# Designing a minibinder for BLOC-1 subunit 7

The target is biogenesis of lysosome-related organelles complex 1 subunit 7, from Mucoraceae.

Target sequence: MSETLTEPGFNAVLGPAVLEIDQAISSVQKSQENLGKEIERLVAELELFTDIAEPPKLQPSLEKLVDTKNRLISTNKLLARTSERVERLQHELKRRQNQ

Starting binder: DLLDAVRKNKRALREVKDAIEAIERLERQARELERRGGGSDAERAREIREILRDLRDDRRELAEEVRETEEIIEELEA

Structure prediction before any mutation:
């Protein structure tokens, strides 16, 4: 039992961090799905009112909400790419450890 | 209502910020492991550094989207 065990293996150090990222990405997807459903509900309600009345001040707010939804969808695409890159990182670090 | 949508939007943004922080922590740990591993396999060290650079770029893109979305939310609250 010499003092040479100062570096844990790659899986022991990176496994929890990879799990943390996977969990964070799942939380993002869930919260964005909830937002999307709320925006869809508001859009449907406003479309009914637009047919009956003309509330011009509400339409700019609805357009901004849709813009935020589209931007958040872009973050989902970026996170999916990030997840793939994390898997590649794990693979390359595992190969290095096996050598 | 509109207020609920703004609250859900802010929560979604907070979760993206948490993901950005998690990515940064992984990059830091992987970079330290790469530094400690020495240079016995220079090709794999280069590939690992390239992936870390890509992850940093992903963080920067995510942070930009968050910033732009926050500006829109501020306009909604005004």
């Amino acid at each position: 039992m010499s003092e040479t065990l100062t570096e844990p293996g790659f899986n022991a150090v990176l496994g929890p961090a990879v799990l943390e990222i996977d969990q964070a990405i799942s939380s993002v997807q869930k919260s964005q799905e909830n937002l999307g459903k709320e925006i869809e509900r508001l859009v449907a309600e406003l479309e009914l009112f637009t047919d009956i009345a003309e509330p011009p001040k509400l339409q700019p707010s609805l357009e901004k909400l849709v813009d935020t939804k589209n931007r958040l969808i872009s973050t989902n695409k970026l996170l999916a790419r990030t997840s793939e890159r994390v898997e590649r990182l794990q693979h390359e670090l595992k190969r290095r450890q096996n050598q | 209502d509109l207020l609920d949508a703004v609250r859900k939007n802010k929560r979604a943004l907070r979760e993206v910020k948490d993901a950005i922080e998690a990515i940064e922590r992984l990059e830091r740990q992987a970079r330290e492991l790469e530094r400690r591993g020495g240079g016995s396999d220079a090709e794999r060290a280069r590939e690992i550094r390239e992936i870390l650079r890509d992850l940093r770029d992903d963080r920067r893109e995510l942070a930009e989207e968050v910033r732009e979305t926050e500006e829109i939310i501020e306009e909604l609250e005004a």

Nothing here has been assayed; every structure and every effect on binding is a model's prediction.

## Round 1: Lys8Leu and Ala12Phe

Do Lys8Leu and Ala12Phe weaken the binder? Yes, the model predicts weaker binding. In the binder's first helix, Leu8 keeps lysine's contacts with target Leu35 and Glu38 but loses Asn34. Phe12 trades target Ser31 for Val28, Gln32, Leu72 and Thr75. Farther along, binder Leu33 leaves target Phe10, Val13 and Leu14, so the bulky ring may disturb the helix's fit. The starting design remains the current lead.

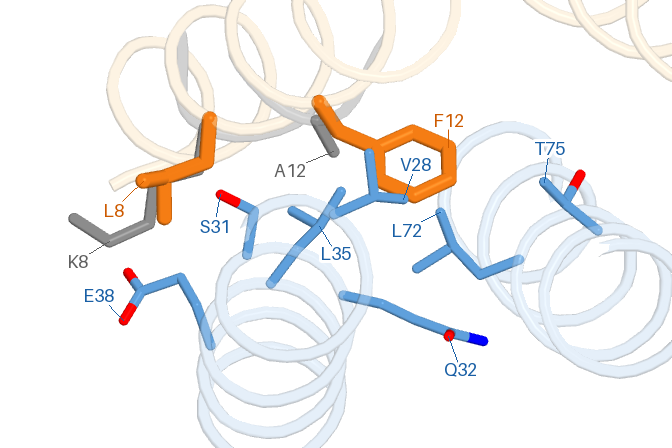
Ala12Phe and Lys8Leu near target Val28, Leu35 and Leu72, with old side chains gray, new ones orange and target residues blue. Each close-up shows one of several predicted models, with close polar atoms joined by dashes; some don't hold up in repeat predictions, and the text doesn't count them.

## Round 2: Lys8Leu, Gly38Ala and Arg44Thr

Would a variant with Lys8Leu, Gly38Ala and Arg44Thr beat the current lead? Most likely, yes: predicted binding improves. Arg44, in the binder's second helix, sits near the like charge of target Arg95. Threonine hydrogen-bonds to that arginine and keeps the bond to Gln99, plausibly relieving repulsion. Binder Leu8 rests on target Asn34 and Leu35, while the loop's Ala38, like glycine, only grazes target Arg96. All three changes carry forward.

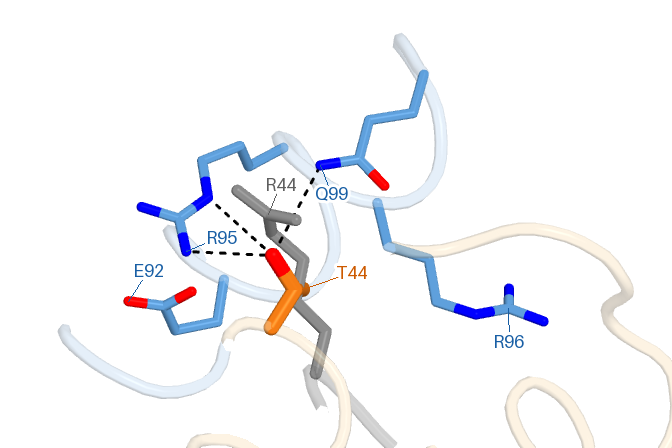
Arg44Thr beside target Arg95, Arg96 and Gln99.

## Round 3: Leu8Lys, Arg28Ala and Leu62Ile

Are Leu8Lys, Arg28Ala and Leu62Ile beneficial, detrimental or neutral? Strongly detrimental, by prediction. Binder Lys8 forms a salt bridge with target Glu38, Ile62 keeps leucine's contacts with target Leu78 and Leu79, and binder position 28 has no steady partner either way. Binder Thr44 loses its bond to target Arg95, but the contacts hardly explain so large a drop.

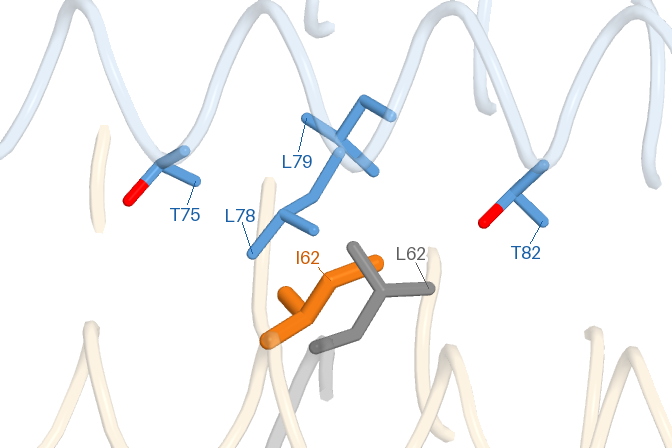
Leu62Ile beside target Leu78 and Leu79.

## Round 4: Ser40Gln and Ile51Tyr

Do Ser40Gln and Ile51Tyr harm or help the complex? They are predicted to harm it badly. The binder's loop loses Ser40's contact with target Arg96. Its Ile51 lies against target Arg85, Arg88 and Leu89, and tyrosine keeps only the last two. Binder Leu26 and Ala30 also leave Leu89, suggesting that the ring crowds this patch.

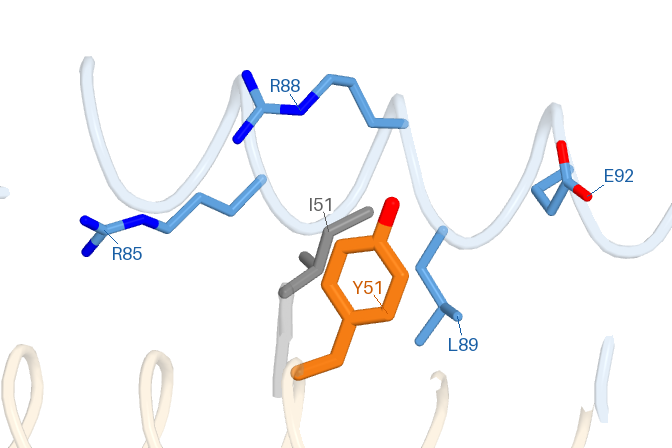
Ile51Tyr among target Arg85, Arg88 and Leu89.

## Round 5: Ala5Asp, Gln29Ile and Glu65Ile

Tighter or looser after Ala5Asp, Gln29Ile and Glu65Ile? Much looser, says the model, and the binder shifts position. Its residue 5 leaves target Leu65 and brings a negative charge near target Glu38. Ile29 touches target Phe10 instead of Val13. Ile65 lies against target Arg71 and Leu72 but cannot make glutamate's salt bridge to the arginine. Both changes in charge are plausible costs.

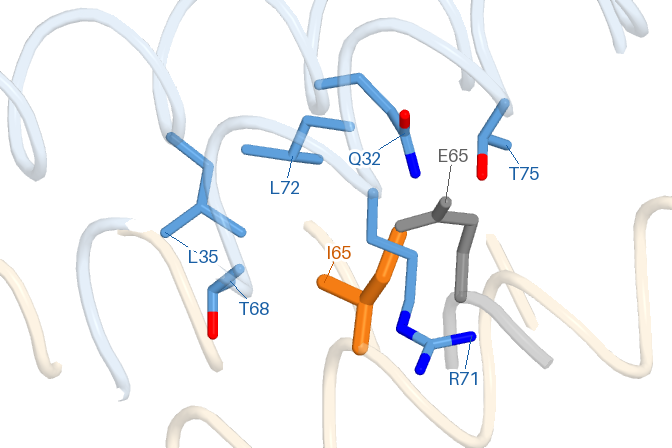
Glu65Ile near target Arg71 and Leu72, with the old binder laid onto the new pose.

## Round 6: Ala12Asn and Glu68Asn

What do Ala12Asn and Glu68Asn do to the interaction? They loosen it greatly in the prediction. Binder residue 12 swaps target Leu72 for Gln32, and residue 68, which rested on target Arg71, now scarcely reaches it. A larger polar group at 12 and the loss of an acid beside arginine could each contribute.

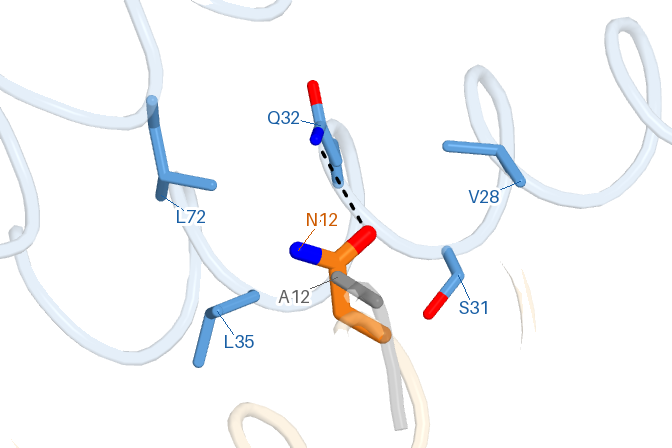
Ala12Asn near target Gln32 and Leu72.

## Round 7: Arg11Ala, Ile48Ser and Leu62Ala

Do Arg11Ala, Ile48Ser and Leu62Ala make a weaker binder? Yes, far weaker by prediction, and the model cannot place it reliably. In the current lead, Arg11 only brushes target Ser31, but Ile48 covers target Glu92, Leu93 and Arg96, and Leu62 covers target Leu78 and Leu79. Shrinking both probably removes important nonpolar packing.

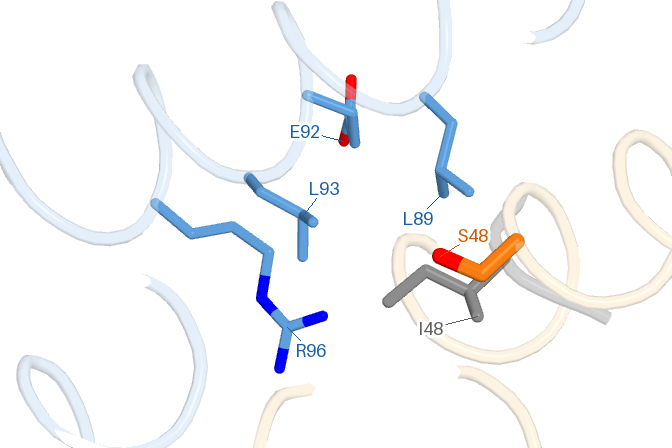
Ile48Ser with target Glu92, Leu93 and Arg96.

## Round 8: Leu8His and Glu32Arg

If built, would the Leu8His and Glu32Arg variant outdo the current lead? Probably so; the model favors it. Leucine touches target Asn34 and Leu35, whereas histidine meets Lys30, Ser31 and Asn34, hydrogen-bonding to the last. Its polar ring seems suited to that surface. Binder residue 32 makes no lasting target contact before or after, so any contribution is presumably indirect. Both changes are kept.

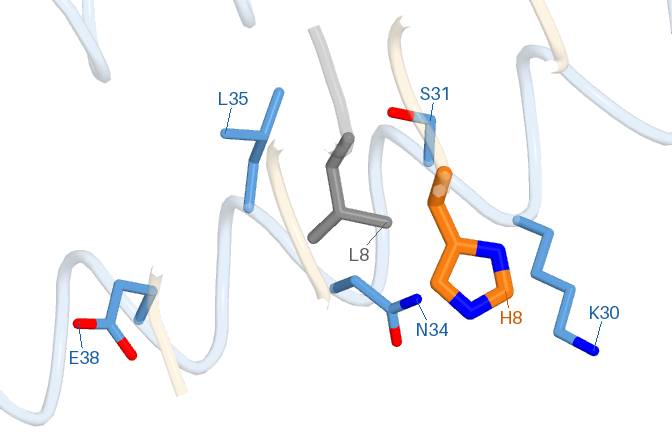
Leu8His beside target Lys30, Ser31 and Asn34.

## Round 9: Glu15Lys and Ile51Glu

Which label fits Glu15Lys with Ile51Glu: beneficial, detrimental or neutral? Severely detrimental, the model says, and no dependable pose emerges. Lysine might be expected to ease the repulsion between binder Glu15 and target Glu20. But glutamate at binder position 51 puts a charge where isoleucine covers target Leu89, which may outweigh any attraction to the nearby arginines.

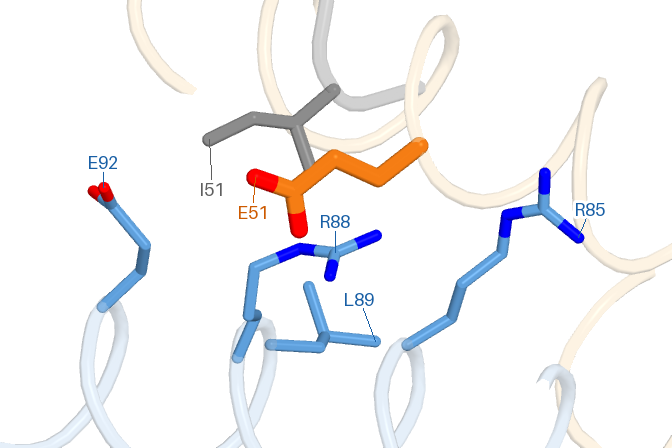
Ile51Glu with target Arg85, Arg88 and Leu89.

## Round 10: His8Leu and Glu15Asn

Are His8Leu and Glu15Asn harmful or helpful? Helpful, as modelled. Binder Leu8 gives up histidine's hydrogen bond but stays against target Ser31 and Asn34. Asn15 removes the like charge near target Glu20, keeps contact with Ala24 and Ser27, and adds a hydrogen bond to Ser27. That seems the likelier source of the gain, though neither change is tried alone here. This variant becomes the current lead.

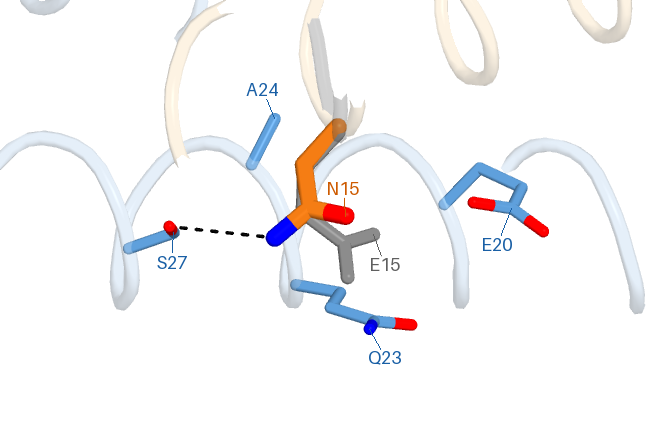
Glu15Asn near target Glu20, Ala24 and Ser27.

## Round 11: Leu26Ile and Glu61Trp

Is binding tighter or looser with Leu26Ile and Glu61Trp? Looser, by prediction. Binder Leu26 nestles among target Phe10, Val13, Leu14, Ala17, Val86 and Leu89. Isoleucine, branching nearer the backbone, gains Ile21 but loses Phe10, Val13 and Leu89. Binder Trp61 keeps glutamate's contact with target Leu78 but forfeits its salt bridge to Arg81. Either loss could matter.

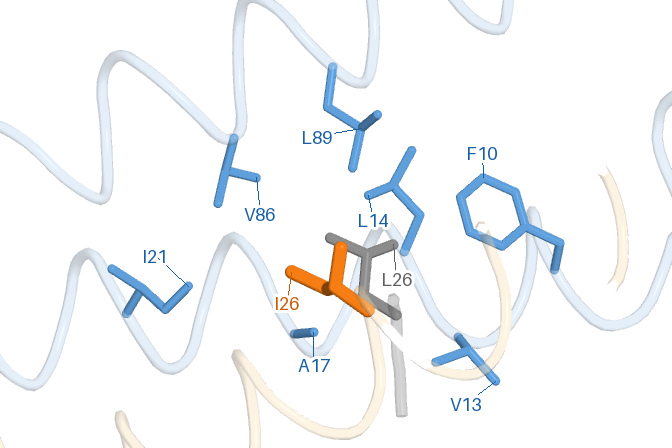
Leu26Ile among target Phe10, Leu14, Ile21 and Val86.

## Round 12: Gln29Thr and Ile51Thr

How do Gln29Thr and Ile51Thr affect the interaction? They are expected to loosen it. Binder Gln29 spans target Gly9, Phe10 and Val13, while the shorter threonine reaches only Val13. Thr51 stays on target Leu89, leaves Arg85, and hydrogen-bonds to Arg88 and Glu92. Those bonds apparently do not repay the lost packing.

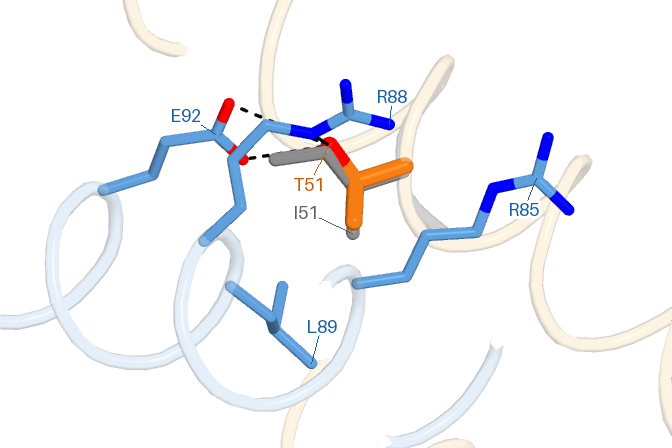
Ile51Thr beside target Arg88, Leu89 and Glu92.

## Round 13: Ala12Arg and Leu26Glu

Do Ala12Arg and Leu26Glu weaken binding? Yes, sharply in the model, and the binder moves. Its Arg12 keeps alanine's neighbors, target Ser27 and Val28, and adds Ser31. Glu26, however, retains only Val13 from leucine's hydrophobic cluster on the target. Burying a charge there is probably too costly.

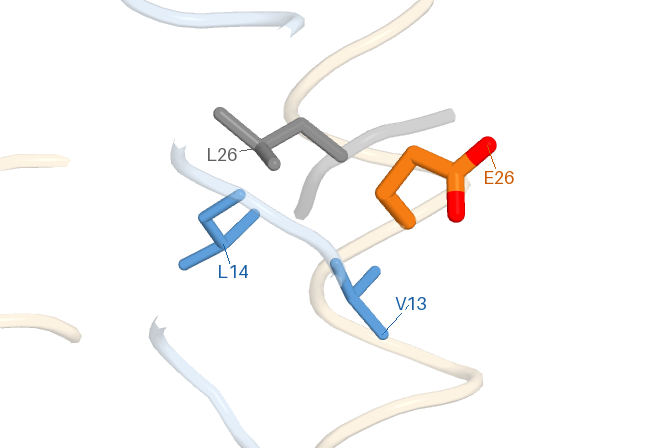
Leu26Glu near target Val13 and Leu14, with the old binder laid onto the new pose.

## Round 14: Arg11Glu, Leu26Ile and Asp54Glu

Would Arg11Glu, Leu26Ile and Asp54Glu together beat the current lead? Probably not; predicted binding falls short. Binder residue 11 grazes target Ser27 either way. The longer Glu54 keeps the salt bridge to target Arg85 and adds one to Arg88. Yet Ile26 loses target Val13, Leu14 and Leu89, again suggesting that leucine's shape fits better.

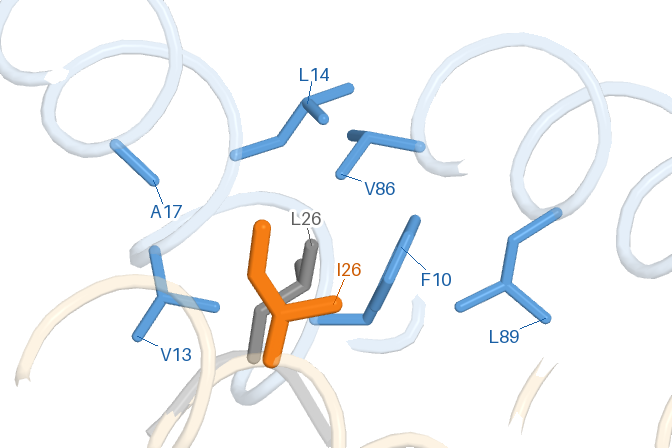
Leu26Ile among target Phe10, Val13, Leu14 and Leu89.

## Round 15: Leu2Arg and Glu75Asp

Beneficial, detrimental or neutral for Leu2Arg and Glu75Asp? The prediction is strongly detrimental, with a displaced binder. Its Leu2 rests on target Leu65 and makes a backbone hydrogen bond to Glu38; arginine loses both and merely skims Leu42 and Ser61. Binder Asp75 touches target Lys64 as glutamate does, so the lost leucine is the likelier cause.

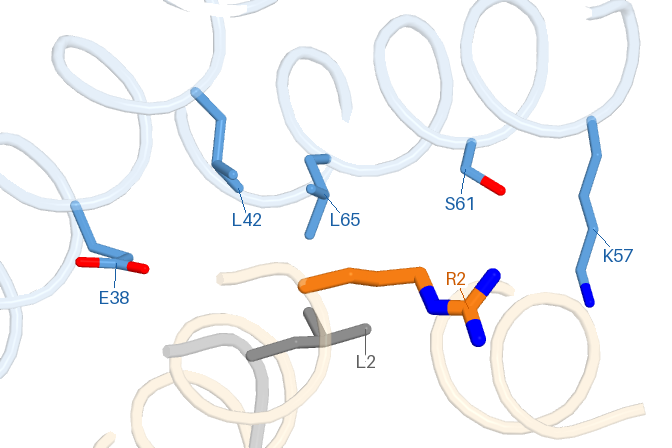
Leu2Arg near target Glu38, Leu42, Ser61 and Leu65.

## Round 16: Asp4Arg and Ile51Thr

Do Asp4Arg and Ile51Thr help or harm the complex? They harm it, the model predicts. Binder Asp4 hardly meets target Asn34; arginine reaches target Glu38 but also nears the positive Arg41. Thr51 hydrogen-bonds to target Glu92 and keeps Arg85 and Leu89, but loses Arg88. Repulsion and a smaller nonpolar surface may both count against it.

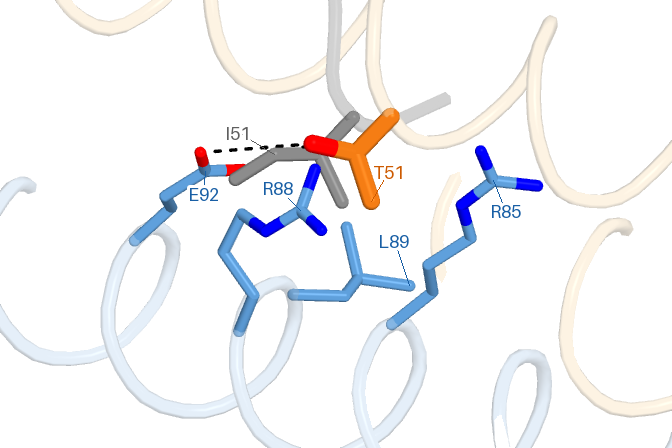
Ile51Thr beside target Arg85, Leu89 and Glu92.

## Round 17: Asp4Arg and Gln29Thr

Tighter or looser with Asp4Arg and Gln29Thr? Far looser, as computed. Binder Arg4 now forms a salt bridge with target Glu38, though still close to Arg41. Thr29 again gives up target Gly9 and Phe10. Binder Asn9 and Ala12 also lose their hydrogen bonds to target Ser31 and Ser27, so the salt bridge may come at the expense of the helix's fit.

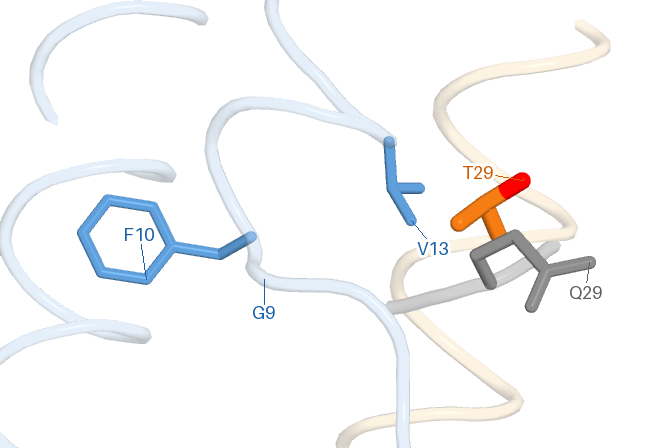
Gln29Thr beside target Gly9, Phe10 and Val13.

## Round 18: Asp4Arg and Ala12Phe

What becomes of the interaction with Asp4Arg and Ala12Phe? It is predicted to loosen greatly, leaving no trustworthy pose. In the current lead, Asp4 is peripheral, while Ala12 sits against target Ser27 and Val28, its backbone bonded to Ser27. A phenyl ring may not fit there, although Arg4 could share the blame.

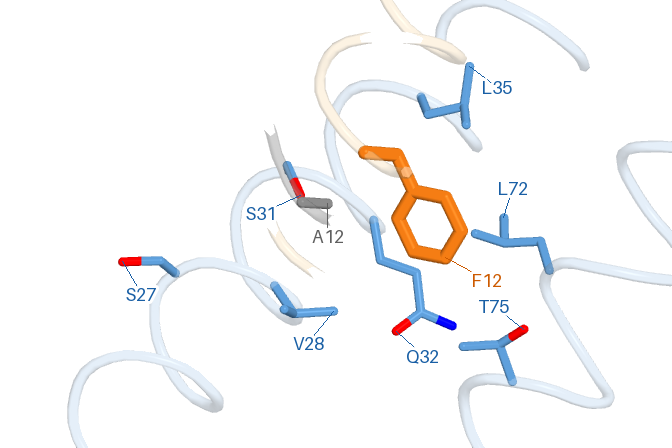
Ala12Phe with target Ser27, Val28 and Ser31.

## The final design

The best design comes from round 10. It carries Lys8Leu, Glu15Asn, Glu32Arg, Gly38Ala and Arg44Thr, has a confidently modelled interface, and is predicted to bind far better than the start.

Final binder: DLLDAVRLNKRALRNVKDAIEAIERLERQARRLERRGAGSDAETAREIREILRDLRDDRRELAEEVRETEEIIEELEA

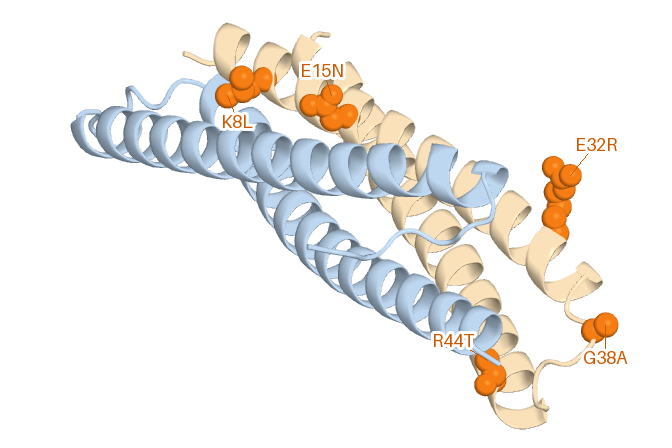
The final complex, with the target pale blue, the binder pale orange and side chains that differ from the start as orange spheres.

## What this target wants

Because every round combines changes, the preferences at single positions are inferences. The predictions favor aliphatic side chains on the target's hydrophobic patches: binder Leu26 in the cluster around Phe10 and Val86, Ile48 on Leu93, Ile51 on Leu89, Leu62 on Leu78 and Leu79, and Leu2 on Leu65. They also favor a small alanine at binder position 12 and the reach of glutamine at 29, while position 8 accommodates leucine or histidine.

Among polar contacts, the predictions favor keeping binder Asp54, Asp58, Glu61 and Glu65 opposite the target's Arg71, Arg81 and Arg85. Neutral hydrogen-bonding residues appear to suit sites where like charges meet, as with binder Asn15 near target Glu20 and Thr44 near target Arg95.

They disfavor enlarging binder position 12, putting arginine at 4, and shrinking, reshaping or charging the hydrophobic anchors. An added salt bridge or hydrogen bond is no guarantee of better predicted binding when packing is lost elsewhere.